# Antibody Fv design against a DUF551 domain-containing protein

The target is a DUF551 domain-containing protein from the Patescibacteria group.

Target sequence: MIVPKINDWVAYRDRSDGPGKVVAVDKKKEMFTADFLTEPDYENPSVGSPERSGWLSFSEIEYIISEPKKIAELEKEYSNST

Starting Fv, numbered sequentially along each chain: VH: QVQLQESGPGLVKPSETLSLTCTVSGGSISSGGFKGGWIRQPPGKGLEWIGSIRRFLPPKYNPSLKSRVTISVDTSKNQFSLKMNSMTAADTAVYYCARYGGRTYDGGGPSYGAGIDYWGQGTLVTVSS VL: QSALTQPPSVSGAPGQRVAISCTGSSANIGAGYSVHWYQQLPRTAPKLLIYGNSNRASGVPDRFSGSQSGTSASLVITGLQPEDEADYFCQSYDSSLRADVFGTGTKVTVL

Predicted structure:
Amino acid sequence: MIVPKINDWVAYRDRSDGPGKVVAVDKKKEMFTADFLTEPDYENPSVGSPERSGWLSFSEIEYIISEPKKIAELEKEYSNST
Amino acid sequence: QVQLQESGPGLVKPSETLSLTCTVSGGSISSGGFKGGWIRQPPGKGLEWIGSIRRFLPPKYNPSLKSRVTISVDTSKNQFSLKMNSMTAADTAVYYCARYGGRTYDGGGPSYGAGIDYWGQGTLVTVSS
Amino acid sequence: QSALTQPPSVSGAPGQRVAISCTGSSANIGAGYSVHWYQQLPRTAPKLLIYGNSNRASGVPDRFSGSQSGTSASLVITGLQPEDEADYFCQSYDSSLRADVFGTGTKVTVL
């Protein structure tokens, strides 16, 4: 079972909106929250800000993104949208 | 305004590889939220999802096509592409590229809200011997 | 067998109401995945009509409405007009297939 840490970027099963940056972890309940990058609404660009999830199960994490180039690009995109 | 344009050959020989490119204008595919897709429609028939791709994640594919499909992104050209190997007459169809849009909702379970809000005009690909 | 099944055709006279069903399963609509609807006019690309079960896309008249209940969804057209003659497709996500799935399609004929 993958256990995420705060600030990990996770690929989450059955979410189509992209990788999520872990914001909070509850190891006792085996759950986490994350900010997911969303596709902007063409007619409402402010909707493209990161969207914070509710509590998600560890069991549905597909993997943690580990490639340094990908992480750097994700951090840049996250920083620009906050 | 976002626009999508398919480009590639309209005629492919049996057993050859189809290669199509979708050029996006009026929006950036380098956004972390970008999701693009490929859909096809045989003449007179329904829509078949081929696959989708997001920035930073591996593509997802229709299980029935997965063994011969590759979708990729070239952010420097604002393009994403489809490769489909081992083409047969059954693969004759109009091929559409697409962009997913809209918001997702998440109540602690499965979260899905994005429809396909931009479609290319489509390109007919005929596979003939 | 298709994951989302629609009637092959429906018809109505101008001004009438038609409904198009999209029958899914517990792996897709029944699991809470949203249903989207597309209109495809003859010889054109599909266009988004309804997203997130019931939201009309920009420019779509309010005579189009969508709903979802249980494992099924419905698209309703009231005040049917000749320009509504088209193919209509529902779409959702299927967790068993791990894939987007389109409905089988419905041809609407205006009599």
């Amino acid at each position: 079972m993958i256990v995420p840490k705060i600030n990990d970027w996770v690929a989450y099963r059955d979410r189509s909106d992209g990788p999520g940056k872990v914001v909070a972890v509850d190891k006792k309940k085996e759950m986490f929250t994350a900010d997911f990058l969303t596709e902007p609404d063409y007619e409402n660009p402010s909707v493209g800000s990161p969207e914070r999830s509710g509590w998600l199960s560890f069991s549905e994490i597909e993997y943690i993104i580990s490639e340094p180039k990908k992480i750097a690009e994700l951090e840049k995109e996250y920083s620009n949208s906050t | 305004q976002v626009q999508l344009q398919e480009s590639g050959p309209g005629l492919v020989k049996p057993s050859e590889t189809l290669s199509l490119t979708c050029t996006v204008s009026g929006g950036s595919i380098s956004s972390g939220g970008f999701k693009g897709g490929w859909i096809r429609q045989p003449p007179g028939k329904g829509l078949e999802w081929i696959g989708s791709i997001r920035r930073f994640l591996p593509p997802k594919y229709n299980p029935s096509l997965k063994s011969r499909v590759t979708i990729s992104v070239d952010t420097s050209k604002n393009q994403f592409s489809l490769k489909m190997n081992s083409m047969t007459a059954a693969d004759t169809a109009v091929y559409y590229c697409a962009r997913y849009g809209g918001r997702t909702y998440d109540g602690g379970g499965p979260s899905y809200g994005a429809g396909i809000d931009y479609w290319g005009q489509g390109t007919l690909v005929t596979v003939s011997s | 067998q298709s994951a989302l099944t629609q009637p092959p055709s429906v018809s109505g006279a101008p001004g009438q109401r038609v409904a198009i069903s999209c029958t899914g399963s517990s792996a897709n609509i029944g699991a809470g995945y949203s249903v989207h609807w597309y209109q495809q006019l003859p010889r054109t690309a599909p266009k988004l009509l309804i997203y997130g079960n019931s939201n009309r896309a920009s420019g779509v008249p309010d005579r189009f409405s969508g709903s979802q209940s249980g494992t099924s969804a419905s698209l309703v057209i009231t005040g049917l007009q000749p320009e509504d003659e088209a193919d209509y497709f529902c779409q959702s996500y299927d967790s068993s297939l791990r894939a987007d799935v389109f409905g089988t399609g419905t041809k609407v004929t205006v009599l």

All structures here are computed, so every effect on binding is a prediction rather than a measurement.

## CDR-H2 and target Y63

The first step combines heavy P58I with light A57P, and the calculation strongly favors it. Heavy P58 packs against target Y63. Isoleucine keeps that packing and adds a backbone hydrogen bond to Y63, plausibly because it has the amide hydrogen that proline lacks. Light position 57 goes from no stable contact to grazing target E43. The pose shifts, and heavy K60 gains a salt bridge to target E62. The heavy mutation offers the clearer explanation, though neither is tested alone. Both carry forward into the best design so far.

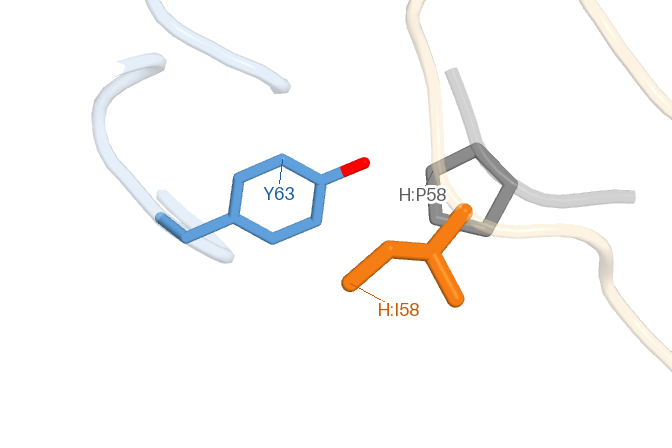
Heavy P58I beside target Y63, with the old side chain in gray, the new one in orange and target residues in blue. In every panel, a dashed line is a polar contact in that particular model; the description keeps to bonds found in a majority of the models.

## The heavy loops along the target helix and acidic loop

Heavy G32I with heavy R54Y is strongly disfavored. In the best design so far, the backbone of heavy G32 hydrogen-bonds to target E77, while heavy R54 packs on target D17 and G18 and bonds to the D17 backbone. The variant has no reliable pose. Isoleucine may restrict a turn that needs glycine, or tyrosine may fail to replace a long, positive donor on an acidic surface.

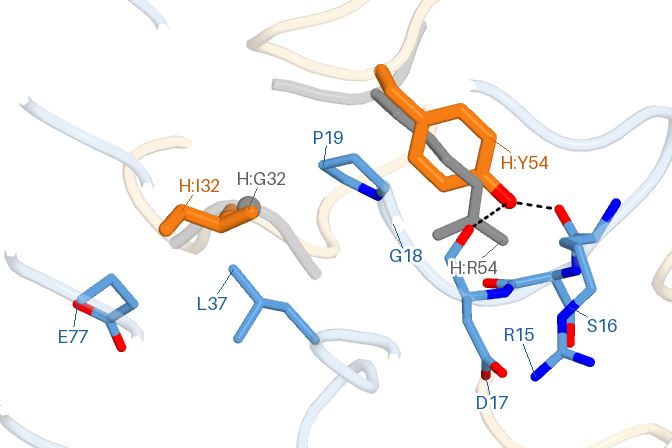
Heavy R54Y and G32I, with target residues including D17, G18 and E77.

The next step pairs heavy F56H with heavy R103P, and the calculation strongly disfavors it. Heavy F56 lies against K70, E73 and L74 of the target helix, with a backbone hydrogen bond to K70. Heavy R103 packs on target T38 and E51 and forms a salt bridge with the latter. Histidine is smaller and more polar than phenylalanine, and proline cannot pair with a carboxylate. Either could explain why the model no longer places the Fv with confidence.

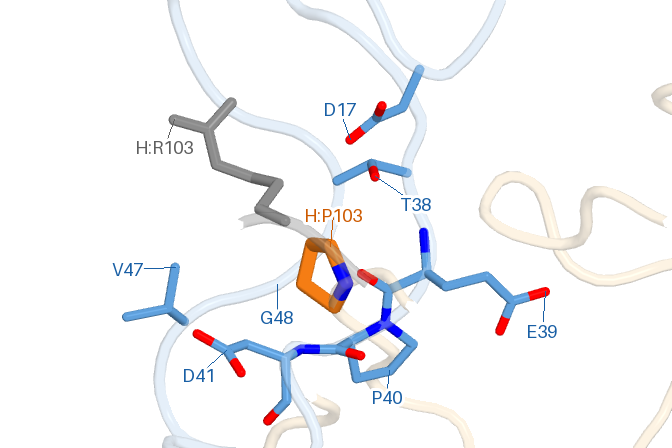
Heavy R103P laid onto the earlier pose, near target T38, E39, P40 and V47.

Heavy F56H, this time with light Y51K, is also strongly disfavored and gives no dependable pose. Light Y51 only brushes target E43, so the visible contacts at stake belong mostly to heavy F56. The shared histidine is the likelier cause, although the framework lysine could do harm of its own.

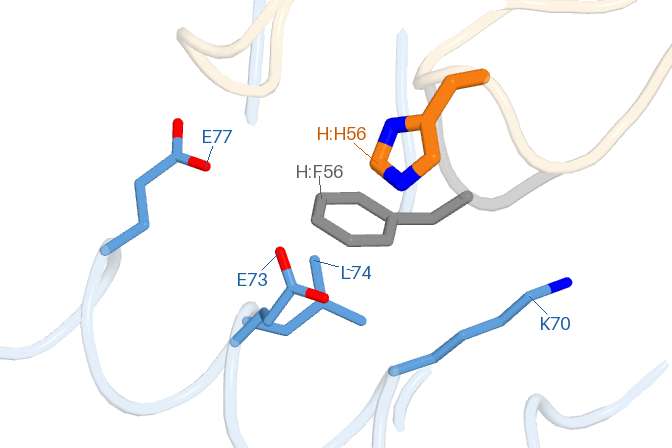
Heavy F56H laid onto the earlier pose, beside target K70, E73, L74 and E77.

Combining heavy F34Y and heavy R103V leaves the design strongly disfavored, with its placement uncertain. Heavy F34 reaches target E39 through a backbone hydrogen bond, which tyrosine could in principle keep. Valine at heavy 103 cannot keep the salt bridge to target E51. That loss may matter, but so may the added hydroxyl at heavy 34.

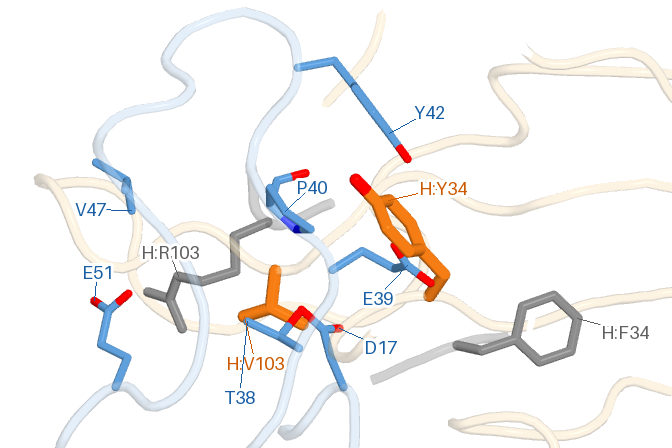
Heavy R103V and F34Y laid onto the earlier pose, near target T38, E39 and E51.

The calculation strongly disfavors heavy G33P with heavy F56N. Heavy G33 sits at the edge of contact with target L37, T38, E39 and E77, and proline would constrain its backbone. Asparagine at heavy 56 gives up the aromatic surface that covers the target helix. No trustworthy pose emerges, and the two effects cannot be separated.

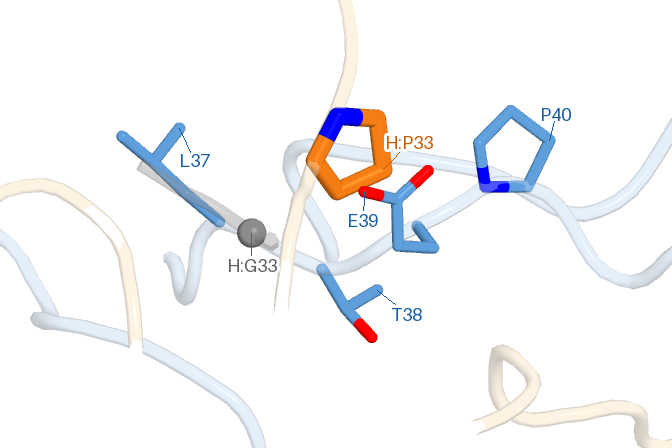
Heavy G33P laid onto the earlier pose, beside target L37, T38, E39 and P40.

Heavy F34I, made alone, is strongly disfavored. The model cannot settle on a pose, and the old contact, a backbone bond to target E39, does not explain why. The phenyl ring may support the shape of CDR-H1 in a way that a β-branched side chain cannot. A residue that binds through its backbone can still depend on its side chain.

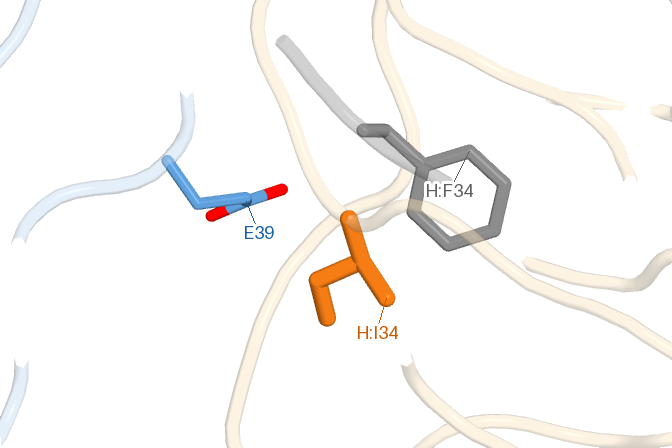
Heavy F34I laid onto the earlier pose, beside target E39.

## CDR-H3 away from the target surface

Heavy G115P is neither favored nor disfavored by the calculation. Neither residue makes a lasting contact with the target. Elsewhere, heavy R103 loses its packing on target T38 and E51, and light Y33 its packing on target D14, which suggests those contacts are dispensable. The best design so far keeps the glycine.

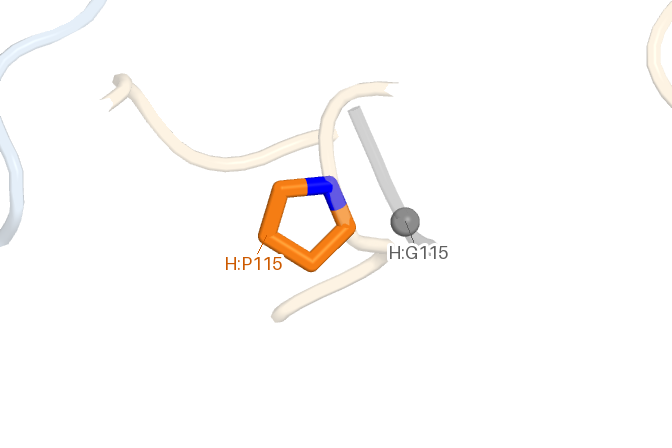
Heavy G115P, with no target residue close enough to be drawn.

## Side-chain fit in CDR-H1 and CDR-H2

Heavy F56W is disfavored, though less severely than the earlier variants at this position. Tryptophan still packs on target E73 and L74, but loses both the packing and the backbone bond to target K70. Neighboring heavy R55 also loses its salt bridge to E73. The larger ring probably displaces the loop. Together with the histidine and asparagine variants, this suggests a site that suits a nonpolar ring of phenylalanine's size.

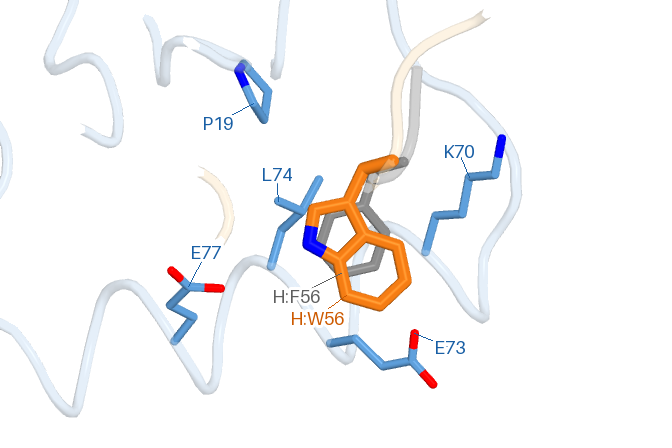
Heavy F56W among target P19, K70, E73, L74 and E77.

A step with heavy S30A and heavy G33D is strongly disfavored and yields no convincing pose. Heavy S30 makes only marginal contact with target E77. Aspartate at heavy 33 would bring a negative charge close to target E39 and E77, so repulsion is a reasonable explanation, though the alanine is not ruled out.

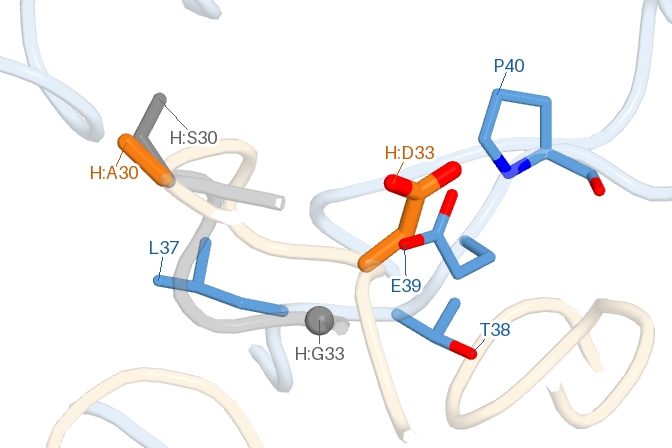
Heavy G33D and S30A laid onto the earlier pose, with target L37, T38, E39 and P40.

The calculation strongly disfavors heavy L57Y with heavy P110V. Heavy L57 occupies a largely hydrophobic patch formed by target A11, P19, Y63 and I65, and heavy P110 rests on target S53. With the pose now uncertain, the cause can only be inferred: tyrosine may be too long and polar for the patch, or valine may loosen CDR-H3.

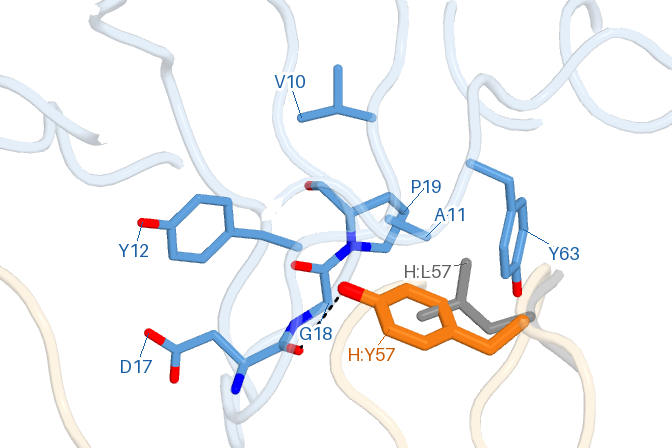
Heavy L57Y near target A11, G18, P19 and Y63.

Heavy I58P, a return to the starting residue, together with heavy Y105V is strongly disfavored. Proline still packs on target Y63 but loses the backbone hydrogen bond. The pose shifts, heavy L57 leaves target Y63 and I65, and heavy R99 loses its salt bridge to target E39.

New contacts do not make up for this. Heavy V105 packs on target E51, where the tyrosine had no stable contact, heavy L57 meets target G18, and heavy K35 and R54 engage target E39. The result supports a role for the backbone bond at heavy 58, with the caveat that position 105 changes too.

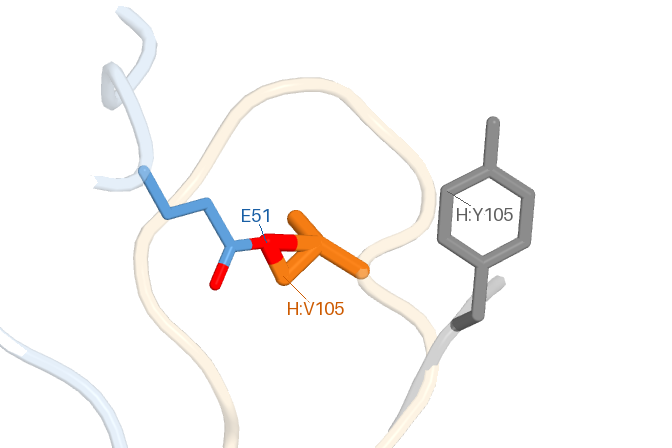
Heavy Y105V beside target E51, with the old binder laid onto the new pose.

Heavy G33R on its own is favored by the calculation and joins the best design so far. Where glycine only skims the surface, arginine packs on target L37, T38 and G48 and hydrogen-bonds to the backbones of T38 and G48. The pose shifts: heavy R54 packs on target E39 and forms a salt bridge with it, and heavy G102 makes a backbone-to-backbone bond with target P40. Heavy R99 gives up its E39 salt bridge, and heavy R103 its packing on target E51.

A long, positive donor appears to suit this acidic region and its exposed carbonyls. Proline and aspartate offer neither the reach nor the charge, which fits their earlier results.

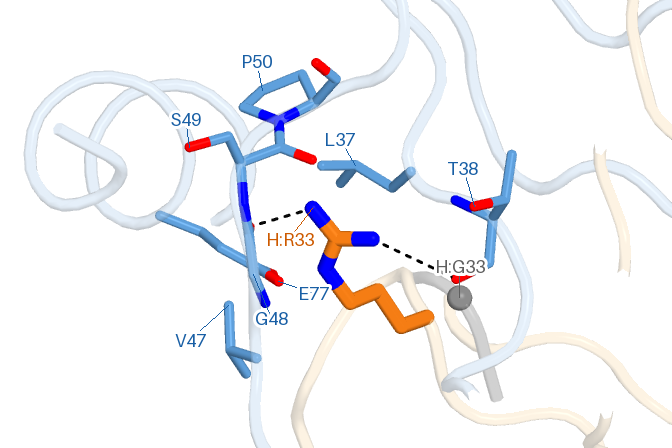
Heavy G33R among target L37, T38, V47, G48 and E77.

## CDR-H3 and CDR-L3 near target D14 and R15

Heavy G109Y with heavy Y112R comes out about even in the calculation. Position 109 trades a faint contact with target G54 for packing on target S53. Position 112 loses its slight contact with target R15 and gains none. These peripheral changes may be small or may cancel, and neither is kept from this step.

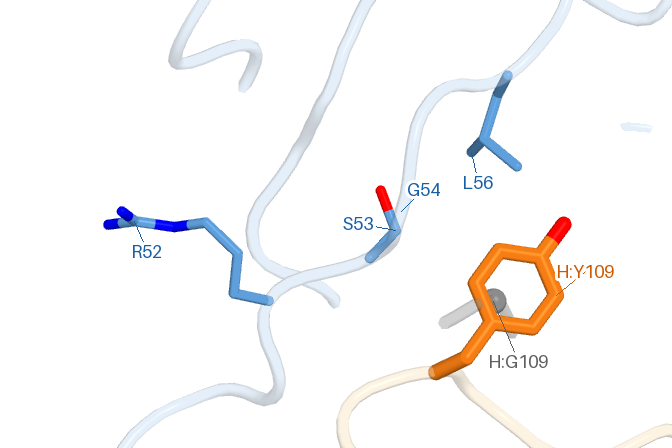
Heavy G109Y near target R52, S53, G54 and L56.

The calculation favors heavy Y112R paired with light S95R, and both carry forward. Heavy R112 again makes no stable contact, while light position 95 goes from no steady contact to just reaching target D14. Such sparse contacts do little to explain the gain. Added positive charge facing an acidic target may help. The previous step hints that light R95 matters more, but it is never tested alone.

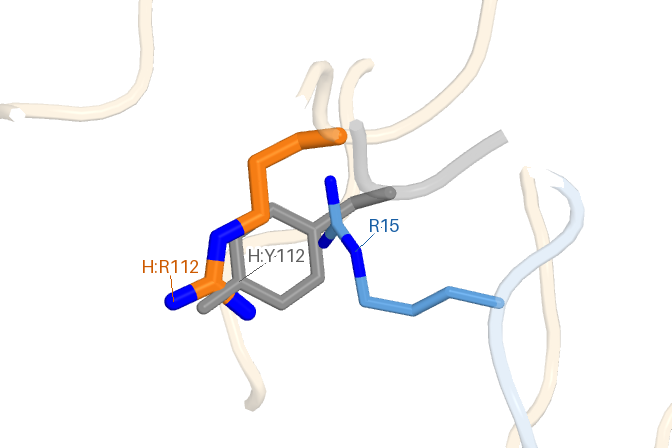
Heavy Y112R near target R15.

## CDR-H2 and target E39

Heavy R54N is strongly disfavored, and the best design so far stands. By this point heavy R54 bonds to the backbones of target S16 and L37, packs on target G18 and E39, and forms a salt bridge with E39. With asparagine, no reliable pose remains. It is probably too short to span these two target loops, and like the tyrosine tried earlier it lacks the charge.

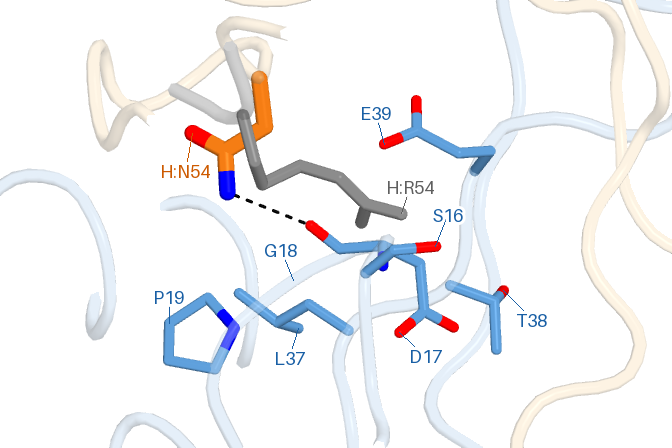
Heavy R54N near target S16, G18, L37 and E39.

## What the predictions favor on this target

The best design overall carries heavy G33R, P58I and Y112R with light A57P and S95R. The calculation strongly favors it over the start, and its interface is modeled with confidence.

Final sequence: VH: QVQLQESGPGLVKPSETLSLTCTVSGGSISSGRFKGGWIRQPPGKGLEWIGSIRRFLIPKYNPSLKSRVTISVDTSKNQFSLKMNSMTAADTAVYYCARYGGRTYDGGGPSRGAGIDYWGQGTLVTVSS VL: QSALTQPPSVSGAPGQRVAISCTGSSANIGAGYSVHWYQQLPRTAPKLLIYGNSNRPSGVPDRFSGSQSGTSASLVITGLQPEDEADYFCQSYDRSLRADVFGTGTKVTVL

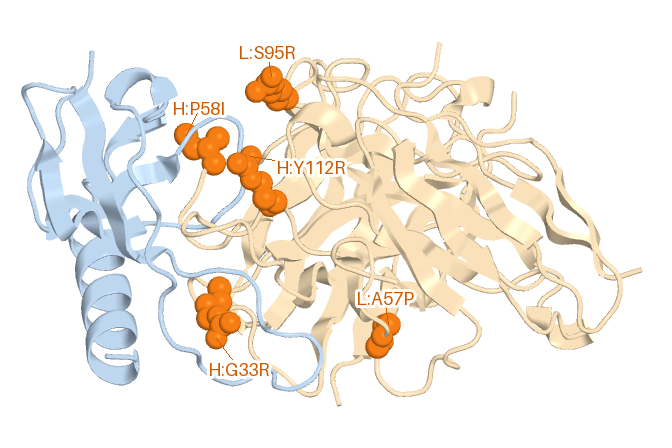
The whole final complex, with the target in pale blue, the binder in pale orange and side chains that differ from the start as orange spheres.

The predictions favor a CDR-H2 that combines close nonpolar fit with backbone hydrogen bonds. Heavy 56 does best as phenylalanine against target P19, K70, E73 and L74. Heavy L57 covers the patch around target A11, Y63 and I65, and heavy 58 appears to need a free backbone amide facing Y63, as isoleucine provides. Heavy R55 and K60 flank these residues, pairing with target E73 and E62.

Around target L37 to E39, the predictions favor long, positive hydrogen-bond donors, with arginine at heavy 33 and 54. Heavy F34 is worth keeping for its likely structural role. The final model also packs heavy D117 and light L48, Y51 and P57 on target Y42, and places light Y93 and R98 on target D14, though R98 sits near the like charge of target R13. These contacts are largely untested.

The clearest mutations to avoid, each disfavored alone, are heavy F34I, R54N and F56W. Paired mutations also caution against polar residues at heavy 56, tyrosine at heavy 57, proline at heavy 58, and proline or aspartate at heavy 33.